# Fitting a nanobody to ribosomal protein bS20

Our target is small ribosomal subunit protein bS20, from Planctomycetota.

Target sequence: MPNSNSATKRLRQNVTRRDRNRAVKSDLRTQLRKVHAAVAAGDVATAEAEFIVVAKKLDQAGSSKIMHRNTASRTKSRLQKAIKAVKQKAAQ

Starting nanobody, numbered sequentially along the chain: QVQLVESGGGLVQAGGSLRLSCAASGFTSSSYSMGWYRQAPGKEREFVAAIFISDGSTYYADSVKGRFTISRDNAKNTVYLQMNSLKPEDTAVYYCAVTELPGGSYVNLRLYWGQGTQVTVSS

Modelled complex:
Amino acid sequence: MPNSNSATKRLRQNVTRRDRNRAVKSDLRTQLRKVHAAVAAGDVATAEAEFIVVAKKLDQAGSSKIMHRNTASRTKSRLQKAIKAVKQKAAQ
Amino acid sequence: QVQLVESGGGLVQAGGSLRLSCAASGFTSSSYSMGWYRQAPGKEREFVAAIFISDGSTYYADSVKGRFTISRDNAKNTVYLQMNSLKPEDTAVYYCAVTELPGGSYVNLRLYWGQGTQVTVSS
């Protein structure tokens, strides 16, 4: 059952692409979890700092179609609202 | 209706240890986490540590990781902050805090603080 060199190369490239996409999604999930944890704990400074990072990653994921653009946009909007809410309560 | 009473503050030498306590009452179904903030003179109040009520998981500011440990006595609704390897920059008023998530939404998050307890770390 030997594959041609072209077929073997395509199989390796598909595995590598899949692994890269999985790493991007896993990293995004980790970064989102950091922002959510900071918001839930009331840590405004960390929430704001981590939001800048995750917003860029969400934009990149939406542009590269790893994530649907509407999902990326909606996720950013919900995070911004949550951070604004905790910032207001922390200042009171 | 959440009420918070801190204790355990004081004066300690650098490298020393101190344990803060916070007795909490008036929790509702919206109560989500308990934790600590601190405020040094002339600085903004900053987050220190939190423990989540539902599963006991913990969360720390980077500046205190490895030195401070937050824990909770579920039976008494008391939260502790064990502070080890104290540095002069840890000098601040420490506030116990409770977060509430009405309706489970982060957008509606509320914060309640206690009166504060002074921690002074001398060199």

Every structure and every effect on binding reported here is a computational prediction, not an experimental measurement.

## Trial 1

We begin with F52Y+Y59E+Y106N. The binder's Phe52 rests on target Ala40 and Ala41, its Tyr59 covers Ala37, Ala38, Ala41 and Asp43, and its Tyr106 meets His36, Val39 and Ala40. The calculation strongly disfavors the combination and finds no reliable pose. Stripping rings from a largely nonpolar patch may be responsible, but we cannot separate the mutations.

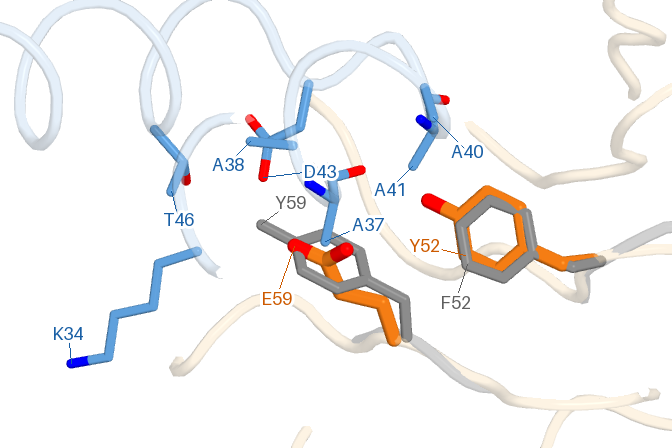
Y59E and F52Y are overlaid on the starting pose near target Ala40, Ala41 and Asp43, with old side chains gray, new ones orange and target residues blue. Each close-up shows one of several predicted models, with close polar atoms joined by dashes; a bond that most other predictions lack is treated as absent in the text.

## Trial 2

L111D replaces a leucine lying against target Lys89 and Ala90. The predicted loss is large, and the binder's placement becomes uncertain. You might expect aspartate to pair with lysine, but leucine probably suits the lysine's hydrocarbon stem and the neighboring alanine better.

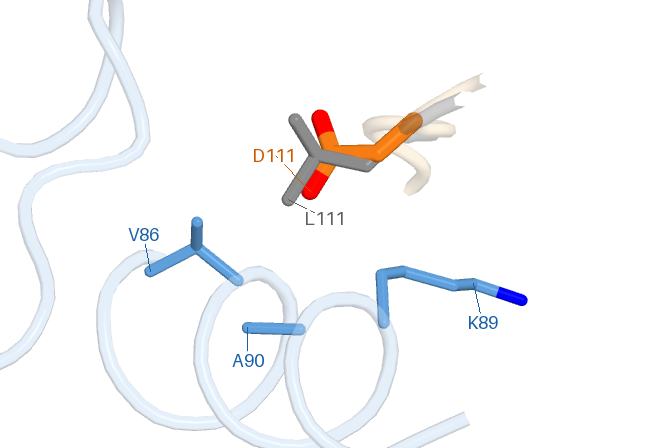
L111D is overlaid on the starting pose beside target Lys89 and Ala90.

## Trial 3

L109A shortens a leucine touching target Val39, Ala40 and Val86. This is heavily disfavored, with no dependable model of the complex. Alanine is presumably too short to span those nonpolar side chains.

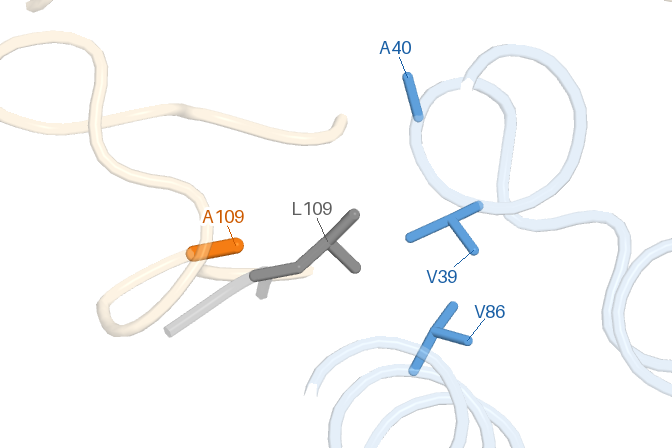
L109A appears on the starting pose with target Val39, Ala40 and Val86.

## Trial 4

Now take Y59W, at the tyrosine covering target Ala37, Ala38, Ala41 and Asp43. We get a predicted gain, and this becomes the working design. Tryptophan keeps those contacts and adds a hydrogen bond to Asp43. A broad ring carrying a donor plausibly suits alanines bordered by an acid.

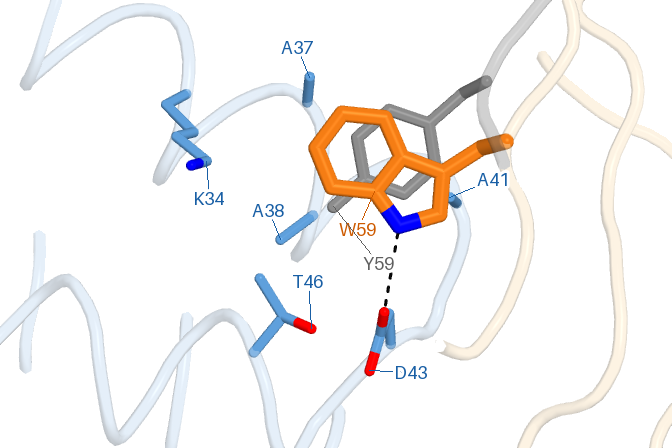
Y59W is shown with target Ala37, Ala38, Ala41 and Asp43.

## Trial 5

W59Y+T99G reverses that mutation beside target Asp43 and removes a threonine that hydrogen-bonds to the backbone of target Ala40. A large predicted loss follows, without a trustworthy pose. It exceeds what the reversal alone should cost, which implicates glycine, perhaps through a lost contact or a looser CDR3 loop.

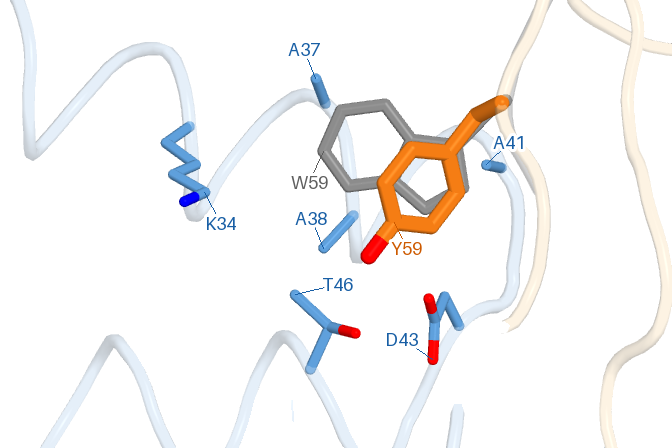
W59Y is overlaid on the earlier pose near target Ala38, Ala41 and Asp43.

## Trial 6

In A50N+L111F, the old alanine touches target Ala41, and the old leucine touches target Lys89 and Ala90. The calculation favors the pair, so we carry both forward.

The new residues keep the same partners, and the backbone of binder Val107 gains a hydrogen bond to target Lys89. Meanwhile, binder Ser33 loses its hydrogen bond to target Ala40, and binder Tyr37 and Leu109 stop packing against target Gly42 and Val39, respectively. Phenylalanine's larger surface may help, though neither mutation is tested alone.

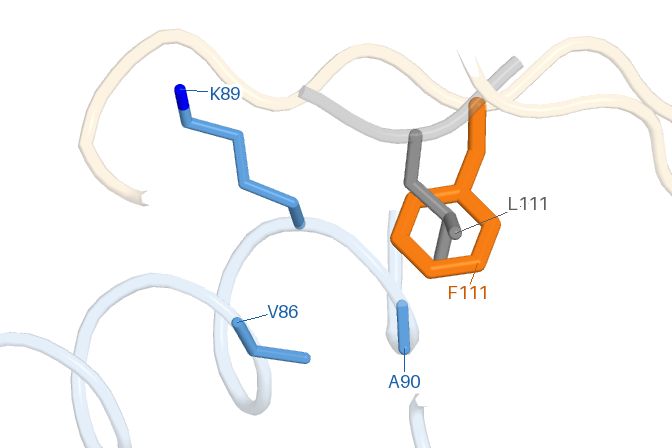
L111F is shown beside target Val86, Lys89 and Ala90.

## Trial 7

Y32F+F52L alters two rings that touch target Ala40, the second also reaching Ala41. The result is strongly disfavored, and no convincing pose emerges. The missing hydroxyl at binder position 32, the missing ring at 52, or both could matter.

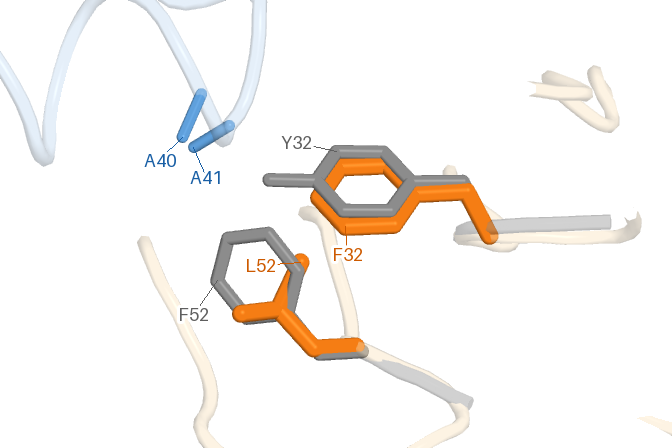
Y32F and F52L are laid onto the earlier pose by target Ala40 and Ala41.

## Trial 8

Y32H+F111S changes the tyrosine on target Ala40 and the phenylalanine on target Lys89 and Ala90. We see a steep predicted loss, with the complex left unresolved. Serine offers little nonpolar surface, a plausible cause, but histidine may contribute.

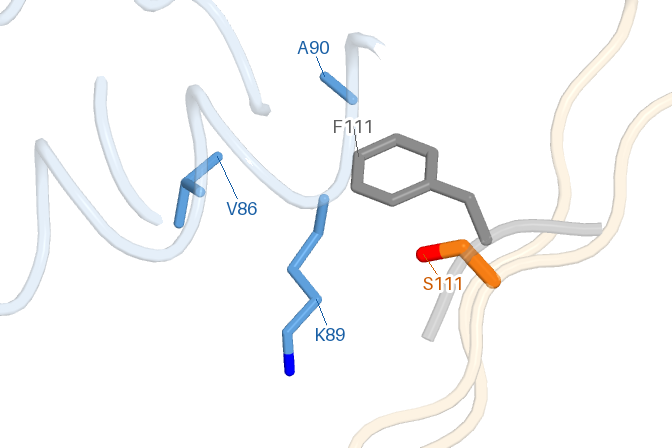
F111S appears on the earlier pose near target Lys89 and Ala90.

## Trial 9

Consider W59K+Y106D. The binder's Trp59 covers the target alanines beside Asp43, while its Tyr106 now touches target Val39, Ala40, Ala82 and Val86. The calculation sharply disfavors this pair and cannot place it reliably. Charged groups are probably poor substitutes for rings against these nonpolar surfaces.

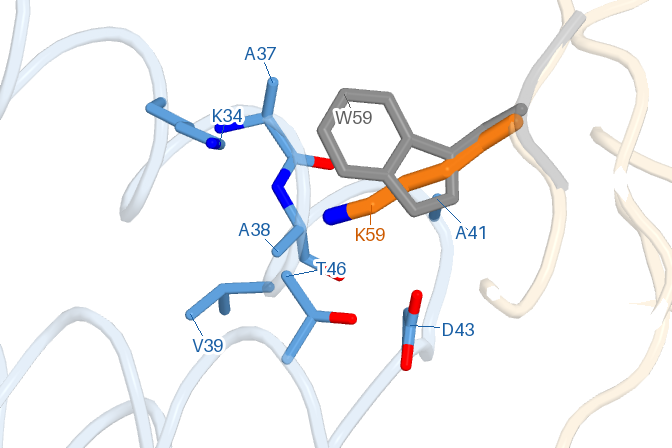
W59K is overlaid on the earlier pose with target Ala38, Ala41 and Asp43.

## Trial 10

F111D swaps the ring on target Lys89 and Ala90 for an acid. The predicted loss is large. The binder adopts a different pose, where its Asp111 forms a salt bridge with target Arg18. As in trial 2, the original site seems to prefer a hydrophobic residue.

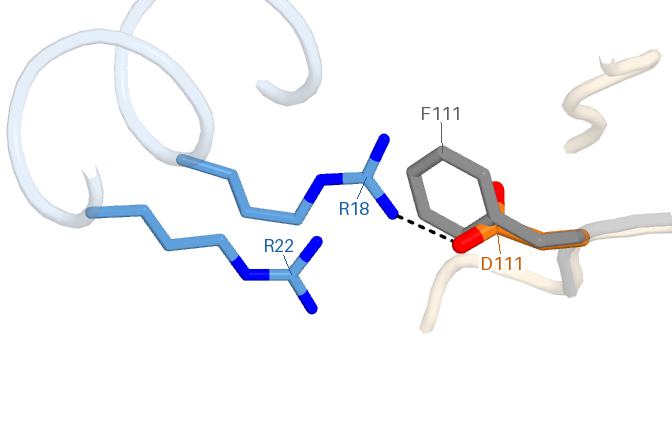
F111D is shown near target Arg18 and Arg22, with the old binder laid onto the variant's pose.

## Trial 11

N50Y+F52L changes two neighbors over target Ala41, with the phenylalanine also touching Ala40. This is heavily disfavored and yields no credible pose. Tyrosine may crowd the binder's position 50, leucine may cover the alanines poorly, or both.

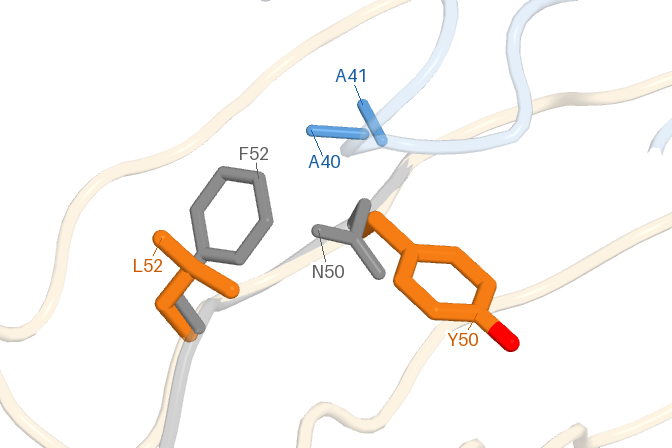
N50Y and F52L appear on the earlier pose beside target Ala40 and Ala41.

## Trial 12

N50D+Y106L+F111L replaces the asparagine on target Ala41, the tyrosine between target Val39 and Val86, and the phenylalanine on target Lys89 and Ala90. Together they bring a large predicted loss. With no secure pose, we can only suspect a buried charge or reduced aromatic packing.

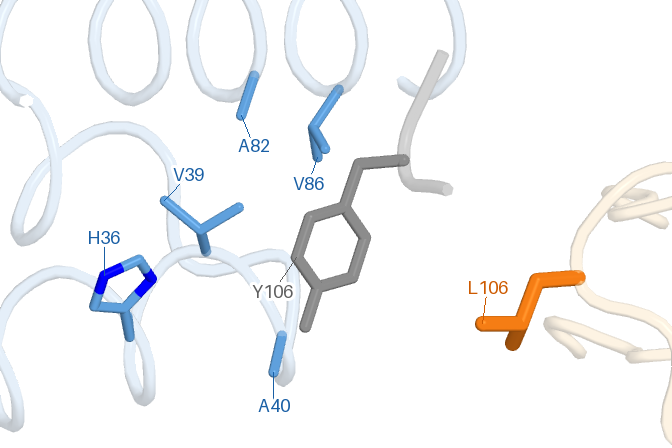
Y106L is overlaid on the earlier pose among target Val39, Ala40, Ala82 and Val86.

## Trial 13

W59E replaces the tryptophan that covers the target's alanine patch and hydrogen-bonds to its Asp43. The mutation is disfavored by the calculation. The binder docks differently, its Glu59 making a hydrogen bond to target Ser26 and a salt bridge with target Arg29. Lost packing and repulsion from Asp43 could explain the move.

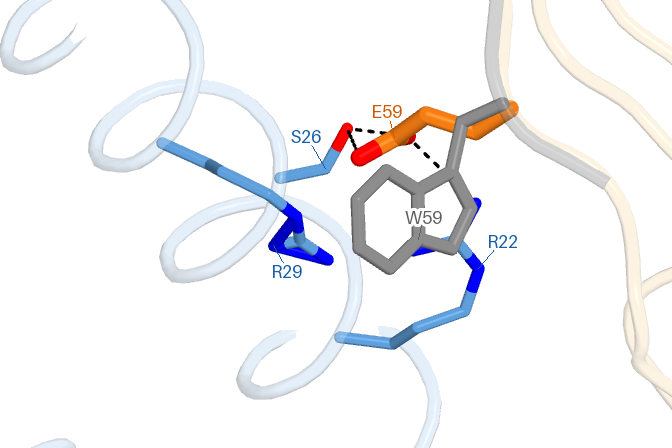
W59E is shown near target Ser26 and Arg29, with the old binder laid onto the variant's pose.

## Trial 14

T99R changes a threonine that, in the working design, has no consistent target contact. The outcome is a predicted gain, and we keep it. Arginine hydrogen-bonds to the backbone of target Val39, Ala40 and Ala41, although binder Val107 loses its bond to target Lys89. Carbonyls exposed at the end of a helix likely welcome this long, positive donor.

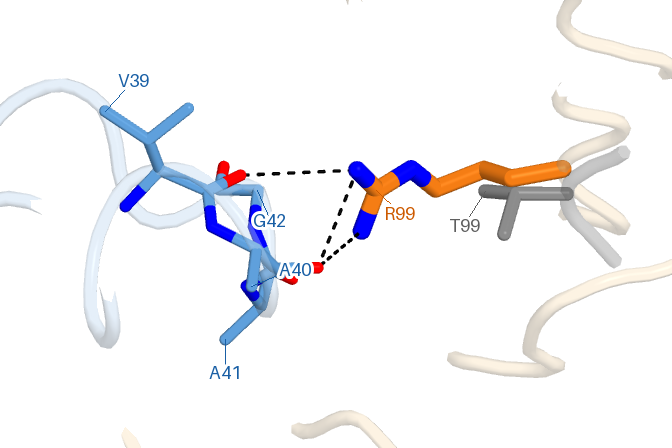
T99R is shown with target Val39, Ala40, Ala41 and Gly42.

## Trial 15

N50A+W59Y+R99H changes the asparagine on target Ala41, the tryptophan beside target Asp43, and the arginine holding the target backbone. The calculation favors this combination, which becomes the working design.

Binder Ala50 and Tyr59 retain their predecessors' contacts, including the hydrogen bond to Asp43, while His99 only grazes target Ala40, Ala41 and Gly42. Elsewhere, binder Tyr32 and Arg45 gain hydrogen bonds to the backbones of target Ala40 and Gln92, respectively, and binder Leu109 reaches target Ala85. The benefit may lie in this wider adjustment, since the mutated residues' own contacts do not explain it.

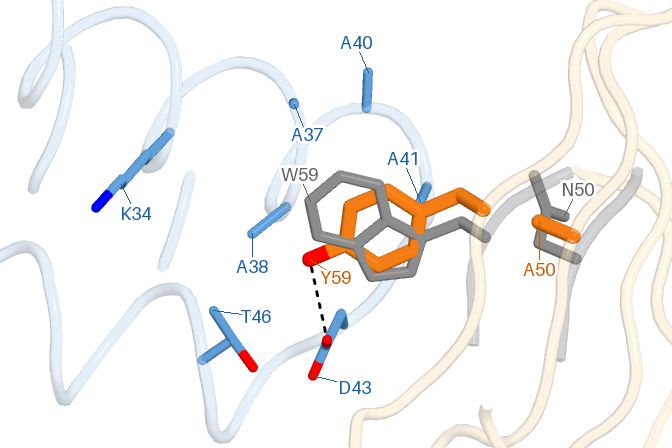
W59Y and N50A are shown near target Ala38, Ala41 and Asp43.

## Trial 16

F52Y adds a hydroxyl to the ring resting on target Ala40 and Ala41. The predicted loss is large, and no reliable pose remains. This snug nonpolar contact may offer the hydroxyl neither room nor a partner.

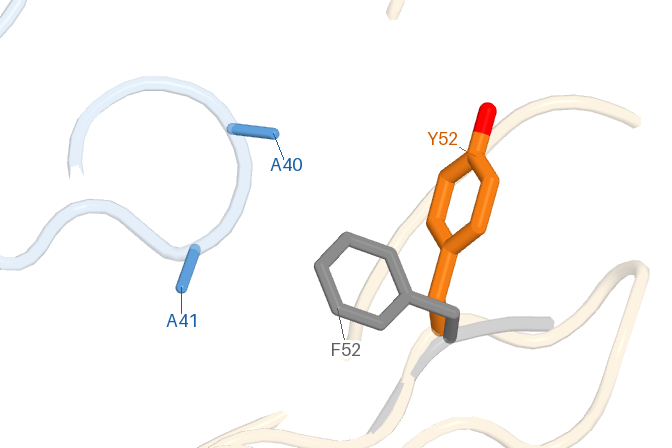
F52Y is overlaid on the earlier pose by target Ala40 and Ala41.

## Trial 17

Y59R+L109I replaces the tyrosine over the target's alanines and Asp43, and the leucine against target Ala85, Val86 and Lys89. The calculation disfavors the pair.

Arginine forms a salt bridge with Asp43 but gives up target Ala37, and isoleucine gives up Ala85. Binder Tyr106 trades target Val86 for Ala40, while binder Val107 picks up target Lys81. The charge pair apparently fails to make up for the altered packing, though either mutation could be responsible.

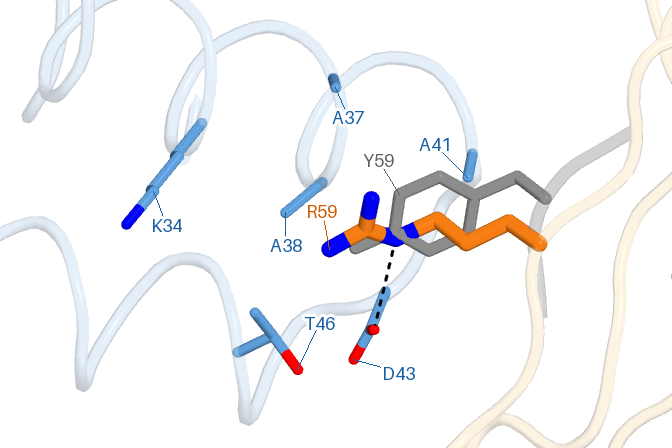
Y59R is shown with target Ala37, Ala38, Ala41 and Asp43.

## What the target wants

The best design comes from trial 15. It differs from the start only by T99H+L111F, yet the predicted gain over the start is large and its modelled interface is confident.

Final sequence: QVQLVESGGGLVQAGGSLRLSCAASGFTSSSYSMGWYRQAPGKEREFVAAIFISDGSTYYADSVKGRFTISRDNAKNTVYLQMNSLKPEDTAVYYCAVHELPGGSYVNLRFYWGQGTQVTVSS

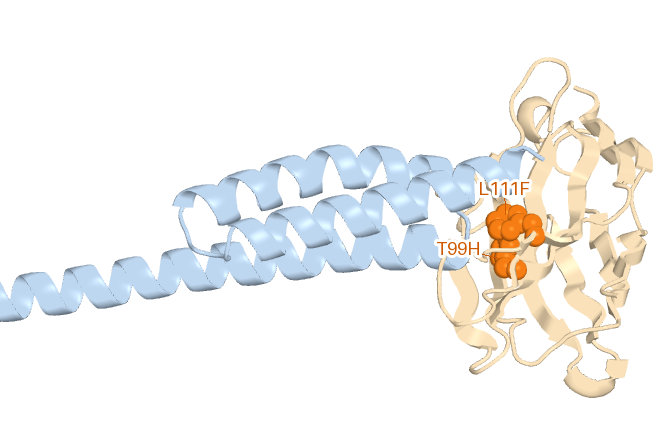
The final complex has the target in pale blue and the binder in pale orange, with the T99H and L111F side chains as orange spheres.

So what do the predictions favor? Chiefly, nonpolar cover for two helical patches. Over target Ala37 to Ala41, they favor the binder's Phe52, a compact residue at 50, and tyrosine or tryptophan at 59, which can also hydrogen-bond to target Asp43. Along target Ala82 to Ala90, the binder supplies Tyr106, Leu109, Phe111 and Trp113, all substantial hydrophobic or aromatic side chains.

Around that core, binder Tyr32, Tyr37 and Arg45 hydrogen-bond to the target backbone. At binder position 99, arginine is favored over threonine, and histidine serves in the best combination.

The predictions argue against acids at binder positions 59 and 111, a shortened side chain at 109, a hydroxyl on Phe52, and probably glycine at 99. Wherever a new salt bridge replaces nonpolar packing in these trials, the design is predicted to fare worse.